# A nanobody against a plant EF1B domain

A tryptophan sits in a loop of our target, its broad aromatic ring beside a run of acidic side chains. The target is a plant protein containing the guanine nucleotide exchange domain of translation elongation factor EF1B beta/delta, and the binder is a nanobody.

Target: MLLRAPAADDDDDSDVDLFGEETEEEKKAAEERAAKAKASTKKKESGKSSVLLDVKPWDDETDMVKLEEAVRSIKMEGLLWGASKLMPVGYGIKKLQIMMTIIDDLVSVDTLIEDHLCVEPANEYIQSCDIVAFNKI

Starting nanobody: QVQLQESGGGLVQSGGSLRLSCAASRNILSLARIGWYRQAPGNQRELVASITDSGIISYVDSVKGRFTISRDIAENTVYLQMNSLNPEDTAVYYCKGYERRGDGTISYWGKGTQVTVSS

A model of the two together, with the target as the first chain:
């Protein structure tokens, strides 16, 4: 006979946390399954991502060939540069749109921007970078 | 339009020092970036040092430890202190200012100041 709290509530077949060995074991098992699901989800989220960056030059006189060379010269484990194109943004200025594939556990896009793209030597050419798209793959 | 005026160039012996000044016609914090460039005969202009409105400083490797960029906001002036000069530093030095316009930036050049380092 299960010692759920049937006198308090009439939902004995599923929900009473204070009754019975079965209920506590079910709660612990649910918590363990949730922890495993979070770990599995976190592990799954640590896969690869496809990222589209906008890279803005300082002005219309900036050598966009050298700007792209500076971007592509950044190398680190888990980073693969992909296709790129120049996009007009008005005012006689173009931006570089460039794809990259990253291993999520190895590459932080914010760190790449702040510590590699927008600092010397690349900041000779690069004013700023924006994440246009970020897709897990 | 921003006007930029360089001064402080001249002839100096190898190992010597010079301080260049770039006076701006308006508040230098209104410019996104001010940079020192140089052009030796037969070469393209190259960036030497720069400072952003937020104070981020950059140098080309060949001048690190020898050159120091600084600014005096009250005087609207950016400086380039050049120490341990060698003949390879001989060039016309230009100040370049960068002004934000919409989503982009436009730039202005000063007229340049000659630096000659004799061996």
């Amino acid at each position: 006979m299960l010692l759920r709290a049937p006198a308090a509530d009439d939902d004995d077949d599923s929900d009473v946390d204070l009754f019975g060995e079965e209920t506590e074991e079910e709660k612990k098992a649910a918590e363990e399954r949730a922890a495993k699901a979070k770990a599995s989800t976190k592990k799954k989220e640590s896969g690869k991502s496809s990222v589209l960056l906008d890279v803005k030059p300082w002005d219309d006189e900036t050598d966009m060939v050298k700007l792209e060379e500076a971007v592509r010269s950044i190398k680190m484990e888990g980073l693969l540069w992909g296709a790129s194109k120049l996009m007009p943004v008005g005012y006689g200025i173009k931006k570089l749109q460039i794809m990259m594939t990253i291993i999520d556990d190895l590459v932080s896009v914010d760190t790449l921007i702040e510590d590699h793209l927008c600092v010397e030597p690349a900041n000779e050419y690069i004013q700023s970078c924006d994440i246009v798209a970020f897709n897990k793959i | 339009q921003v006007q930029l005026q360089e001064s402080g160039g001249g002839l100096v012996q190898s190992g010597g020092s010079l301080r260049l000044s770039c006076a701006a016609s308006r508040n230098i914090l209104s410019l996104a970036r001010i940079g020192w460039y140089r052009q030796a005969p037969g070469n393209q202009r190259e960036l030497v040092a720069s400072i952003t409105d937020s104070g981020i400083i950059s140098y080309v490797d060949s001048v690190k430890g020898r050159f120091t960029i600084s600014r005096d906001i009250a005087e609207n002036t950016v400086y380039l202190q050049m120490n341990s000069l060698n003949p390879e530093d001989t060039a016309v030095y230009y100040c370049k200012g960068y002004e934000r316009r919409g989503d982009g930036t436009i730039s202005y050049w000063g007229k340049g100041t000659q630096v000659t380092v004799s061996s």

Numbering runs sequentially along each chain, without an antibody scheme. Every structure and outcome here comes from computation, not experiment. We compare each trial with the template, meaning the best design so far.

## The tryptophan and the nearby helix

Our first trial changes binder Arg33 to Leu and Tyr59 to Arg. In CDR1, Arg33 rests against the target's tryptophan, Trp58, and hydrogen-bonds to the backbone of target Glu124. In CDR2, Tyr59 bonds through its backbone to target Glu120. Predicted binding is sharply reduced, and no reliable pose emerges. Leucine cannot supply arginine's hydrogen bond, but either substitution could be responsible.

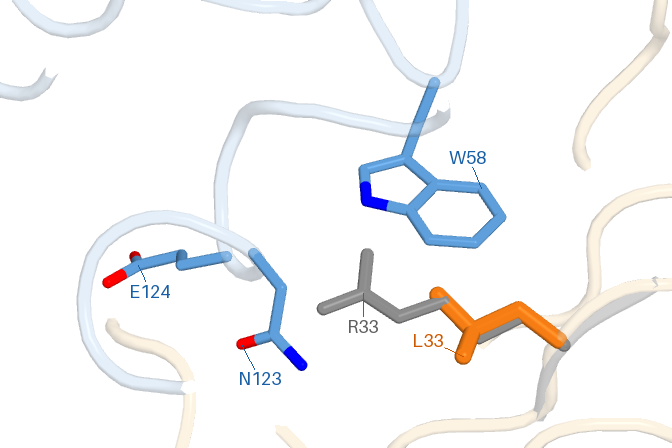
Arg33 to Leu, laid onto the template's pose near target Trp58, Asn123 and Glu124, with the old side chain gray, the new one orange and target residues blue. Dashes in these pictures mark polar contacts in a single prediction; the text goes by what most predictions agree on, which may be fewer bonds.

Next we try binder Ser58 to Arg with Tyr98 to Phe. Ser58, in CDR2, touches target Glu120 and hydrogen-bonds to Asn123 in the helix, while Tyr98, in CDR3, leans on target Trp58. The pair is predicted to bind far more weakly. The model cannot place this variant with confidence, and this trial alone cannot separate the two changes.

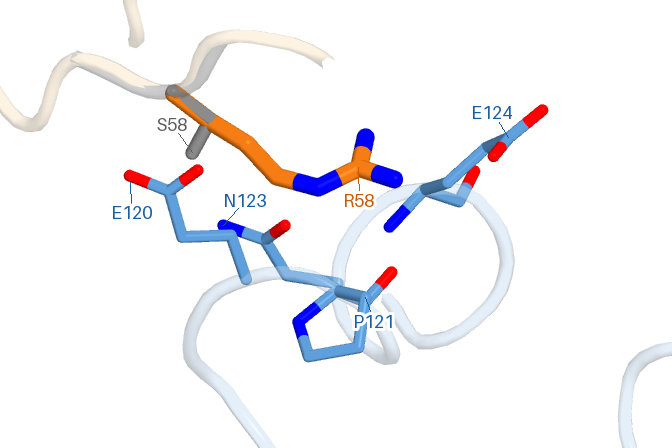
Ser58 to Arg, overlaid on the template's pose near target Glu120, Asn123 and Glu124.

Trial 3 pairs binder Ser58 to Asn with Thr105 to Ile. Thr105, in CDR3, hydrogen-bonds to target Gln127 and the backbone of Trp58. Predicted binding is essentially unchanged, so the template stays. The asparagine still touches target Glu120 but loses the bond to Asn123, and the isoleucine swaps hydrogen bonds for packing on the same partners. Binder Thr52 now meets target Trp58, while binder Tyr59 loses its backbone bond and Asp103 its salt bridge to target Lys56. Added packing may offset the lost polar contacts.

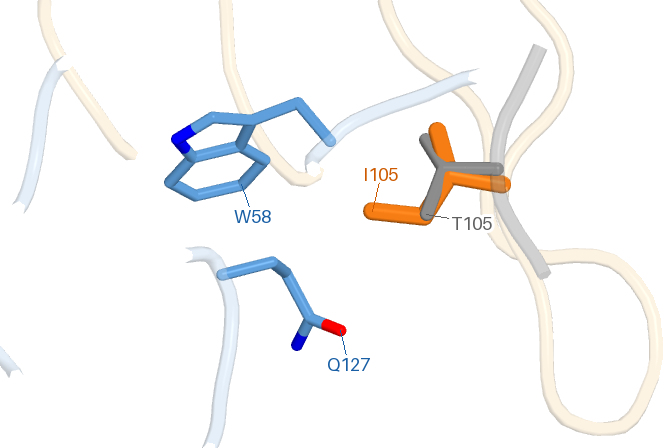
Thr105 to Ile, with target Trp58 and Gln127.

Now we take binder Ser58 to Arg alone, giving up the serine that meets target Glu120 and Asn123. Predicted affinity is lower, with no trustworthy pose. A positive charge might seem suited to nearby glutamates, but arginine is probably too large here.

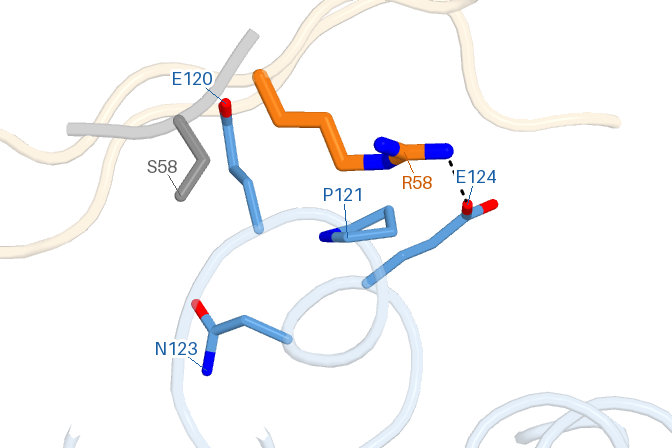
Ser58 to Arg, with target Glu120, Pro121, Asn123 and Glu124.

## CDR3 and the acidic loop

In trial 5 we change binder Ser107 to Tyr. This serine lies against target Asp59 and hydrogen-bonds to it. The variant is expected to be a much weaker binder, and its placement is uncertain. Tyrosine keeps a hydroxyl but carries it beyond a bulky ring, which likely cannot fit so close to the loop.

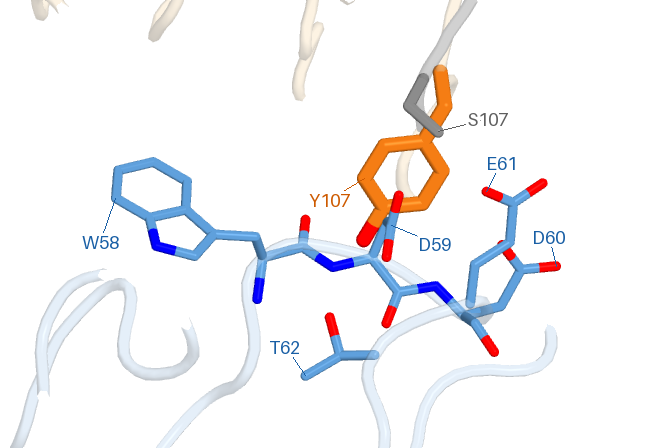
Ser107 to Tyr, laid onto the template's pose beside target Trp58 through Thr62.

We return to binder Tyr98 to Phe, alone this time, at the ring that contacts target Trp58. Predicted binding holds steady, and we keep the template. Phenylalanine packs against target Trp58 and Asp59, suggesting that the hydroxyl is dispensable.

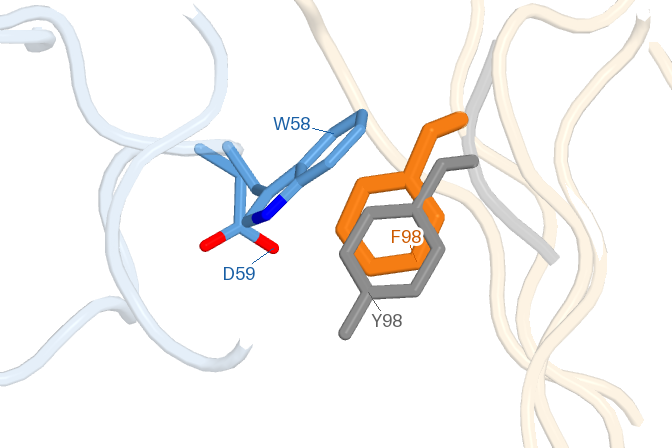
Tyr98 to Phe, with target Trp58 and Asp59.

Then comes binder Lys96 to Tyr, replacing the CDR3 lysine that forms salt bridges with target Asp59 and Glu61. This is predicted to diminish binding greatly, and the model finds no convincing arrangement. The likely cause is that a neutral ring cannot balance those neighboring negative charges.

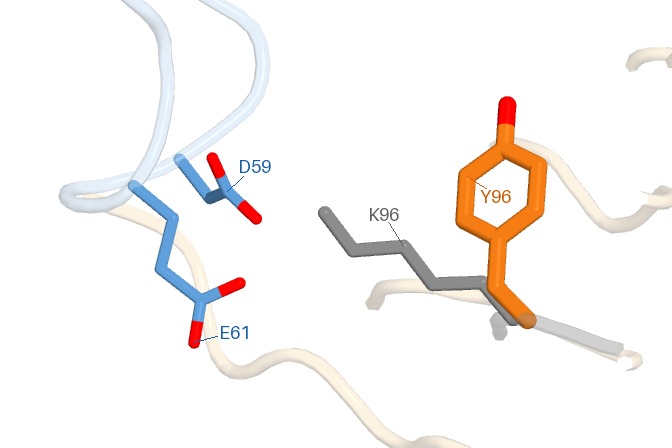
Lys96 to Tyr, overlaid on the template's pose near target Asp59 and Glu61.

## CDR1 and its partners across the site

Trial 8 combines binder Arg33 to Lys with Ser58 to Arg, altering the contacts with target Trp58 and Glu124 on one hand and Glu120 and Asn123 on the other. Predicted binding is reduced, without a dependable pose. Ser58 to Arg does that by itself, so we learn little about whether lysine can stand in for Arg33.

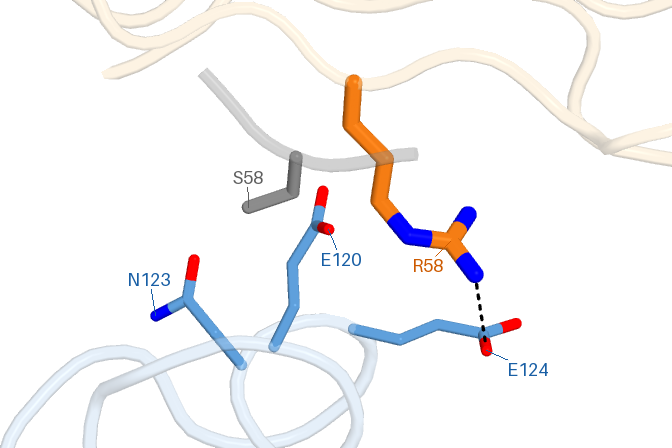
Ser58 to Arg, with target Glu120, Asn123 and Glu124.

Our next substitutions are binder Ser58 to Leu, again facing target Glu120 and Asn123, and Asp103 to Arg, at CDR3's salt bridge to target Lys56. Predicted affinity is far lower, and the pose is unresolved. Leucine brings a greasy group to a polar spot, and arginine would face a like charge. Either could explain the loss.

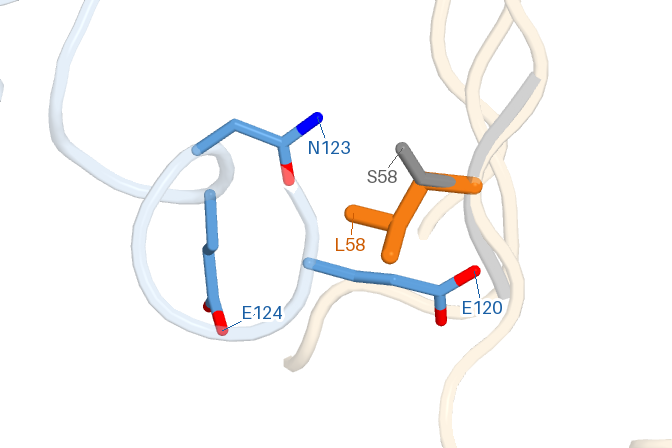
Ser58 to Leu, laid onto the template's pose near target Glu120, Asn123 and Glu124.

We move to binder Ala32 to Pro, at a CDR1 position that only grazes target Trp58. Predicted binding is about the same, and the template stands. Proline makes equally faint contact, so this position probably contributes little.

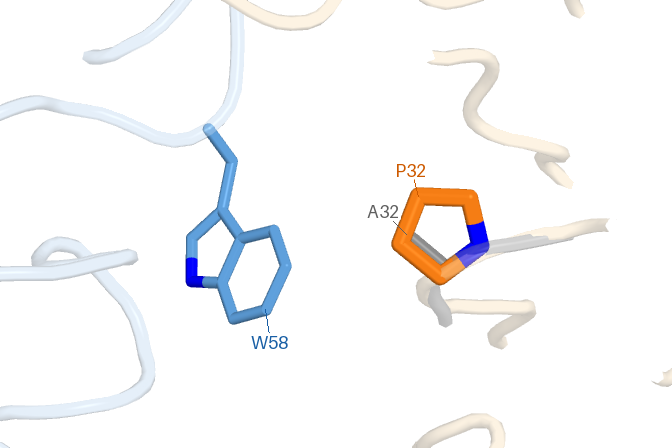
Ala32 to Pro, with target Trp58.

Trial 11 changes binder Arg33 to Phe and Gly102 to Glu. The arginine spans target Trp58 and Glu124, while the CDR3 glycine just brushes target Tyr91. We get a design predicted to bind much more weakly, with no settled pose. Phenylalanine cannot hydrogen-bond to the target's backbone, and replacing glycine may strain the loop, but neither effect is isolated.

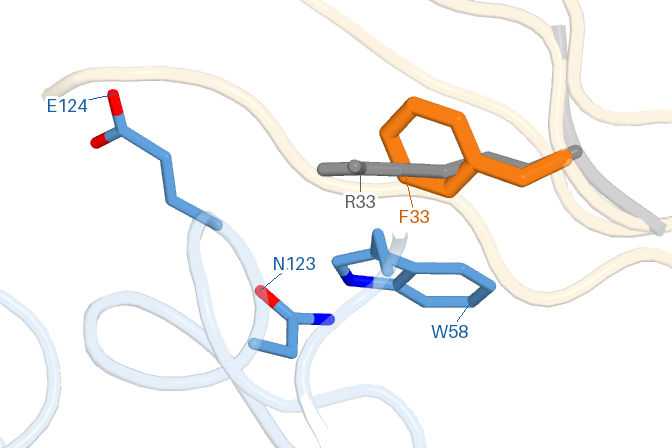
Arg33 to Phe, overlaid on the template's pose near target Trp58, Asn123 and Glu124.

## CDR3 and the target's strands

Now we try binder Gly104 to Met, where the glycine hardly reaches target Ile93. The substitution is predicted to boost binding substantially, and this becomes our template. Methionine packs against target Lys56, Val89 and Ile93, apparently covering a nonpolar patch that glycine leaves open. Binder Asp103 gains a backbone hydrogen bond to target Gln127, though it also nears the like-charged target Asp130. Binder Thr105 now rests against Gln127 instead of bonding to it.

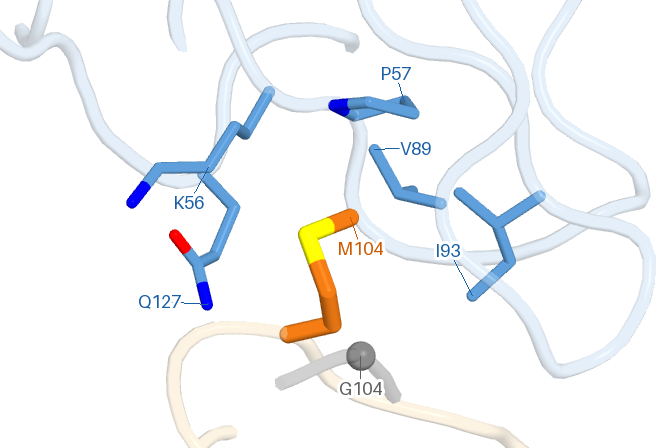
Gly104 to Met, with target Lys56, Val89, Ile93 and Gln127.

On this template, we change binder Thr105 to Ile and Ile106 to Glu. The threonine bonds to the backbone of target Trp58 and touches Gln127, and Ile106 lies against target Tyr91. Predicted binding is greatly reduced. Ile105 packs on target Trp58 and Gln127 without the hydrogen bond, while Glu106 finds no lasting partner. Binder Arg101 also leaves target Tyr91, and Asp103 loses its backbone bond to Gln127 as it moves away from Asp130. Since Ile105 is tolerated in trial 3, I suspect the glutamate, although the backgrounds differ.

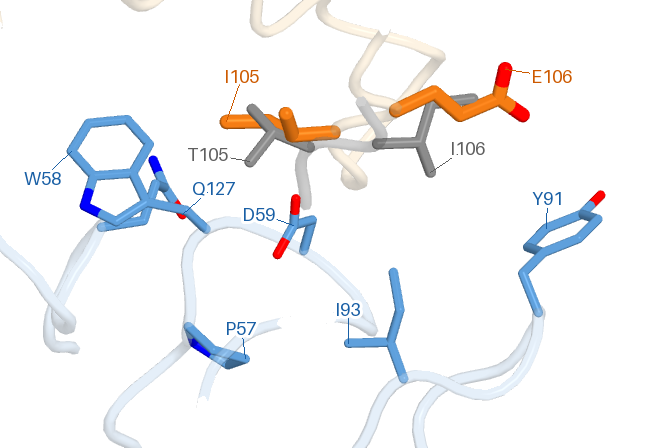
Thr105 to Ile and Ile106 to Glu, with target Trp58, Tyr91 and Gln127.

Trial 14 brings binder Tyr98 to Phe together with Met104 to Leu. Here Tyr98 contacts target Trp58 and Asp59, and Met104 covers target Lys56, Val89 and Ile93. Predicted binding is improved, and both substitutions enter the template. Phe98 keeps the same partners, while Leu104 retains Lys56 and Val89 and trades Ile93 for target Tyr91. Branched leucine may fit the patch better, since Phe98 alone makes little difference earlier, but leucine is not tested separately.

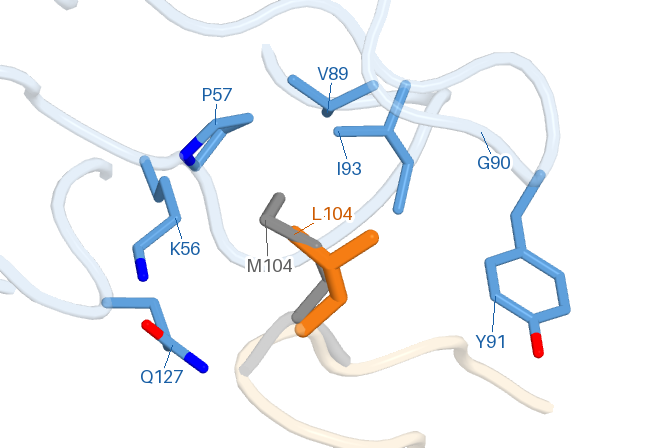
Met104 to Leu, with target Lys56, Val89, Tyr91 and Ile93.

We then shorten binder Leu104 to Val, at the side chain touching target Lys56, Val89 and Tyr91. The result is expected to be a weaker binder, so leucine stays. Valine meets target Val89, Tyr91 and Ile93 but no longer Lys56. Binder Asp103 exchanges its salt bridge to Lys56 for a backbone hydrogen bond and loses its bond to target Gln127, and binder Arg33 lets go of target Glu124. The shorter side chain may force the loop to settle differently.

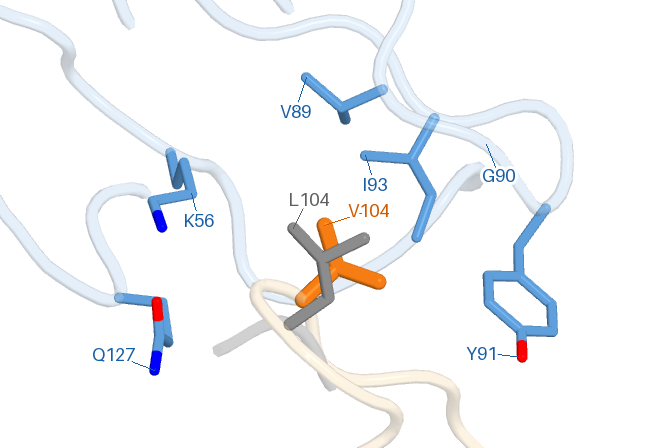
Leu104 to Val, with target Lys56, Val89, Tyr91 and Ile93.

## The whole interface

The best design comes from trial 14 and differs from the start by Tyr98 to Phe and Gly104 to Leu. Its interface is modelled with confidence, and it is predicted to bind far more tightly than the starting nanobody.

Final nanobody: QVQLQESGGGLVQSGGSLRLSCAASRNILSLARIGWYRQAPGNQRELVASITDSGIISYVDSVKGRFTISRDIAENTVYLQMNSLNPEDTAVYYCKGFERRGDLTISYWGKGTQVTVSS

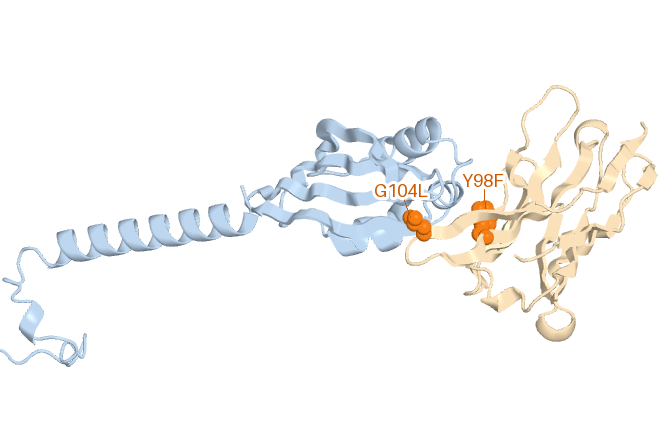
The final complex, with the target pale blue, the binder pale orange and the changed side chains as orange spheres.

So what does this target want? The predictions favor a nonpolar side chain at binder position 104, leucine or methionine, long enough to reach target Lys56 as well as Val89. Around target Trp58, they favor an aromatic ring at binder position 98 and keeping Arg33, although that arginine is only ever replaced alongside other changes.

At the acidic loop, the predictions favor positive Lys96 and small, polar Ser107 on the binder, with framework Trp109 bonding to target Glu61. Binder position 58 appears to need a compact polar residue, near the salt bridge from binder Lys64 to target Glu120. With less certainty, they favor keeping binder Asp103 opposite target Lys56 and nonpolar Ile106 against target Tyr91.

What they disfavor is bulk at binder positions 58 and 107, losing the charge at 96, and too short a side chain at 104.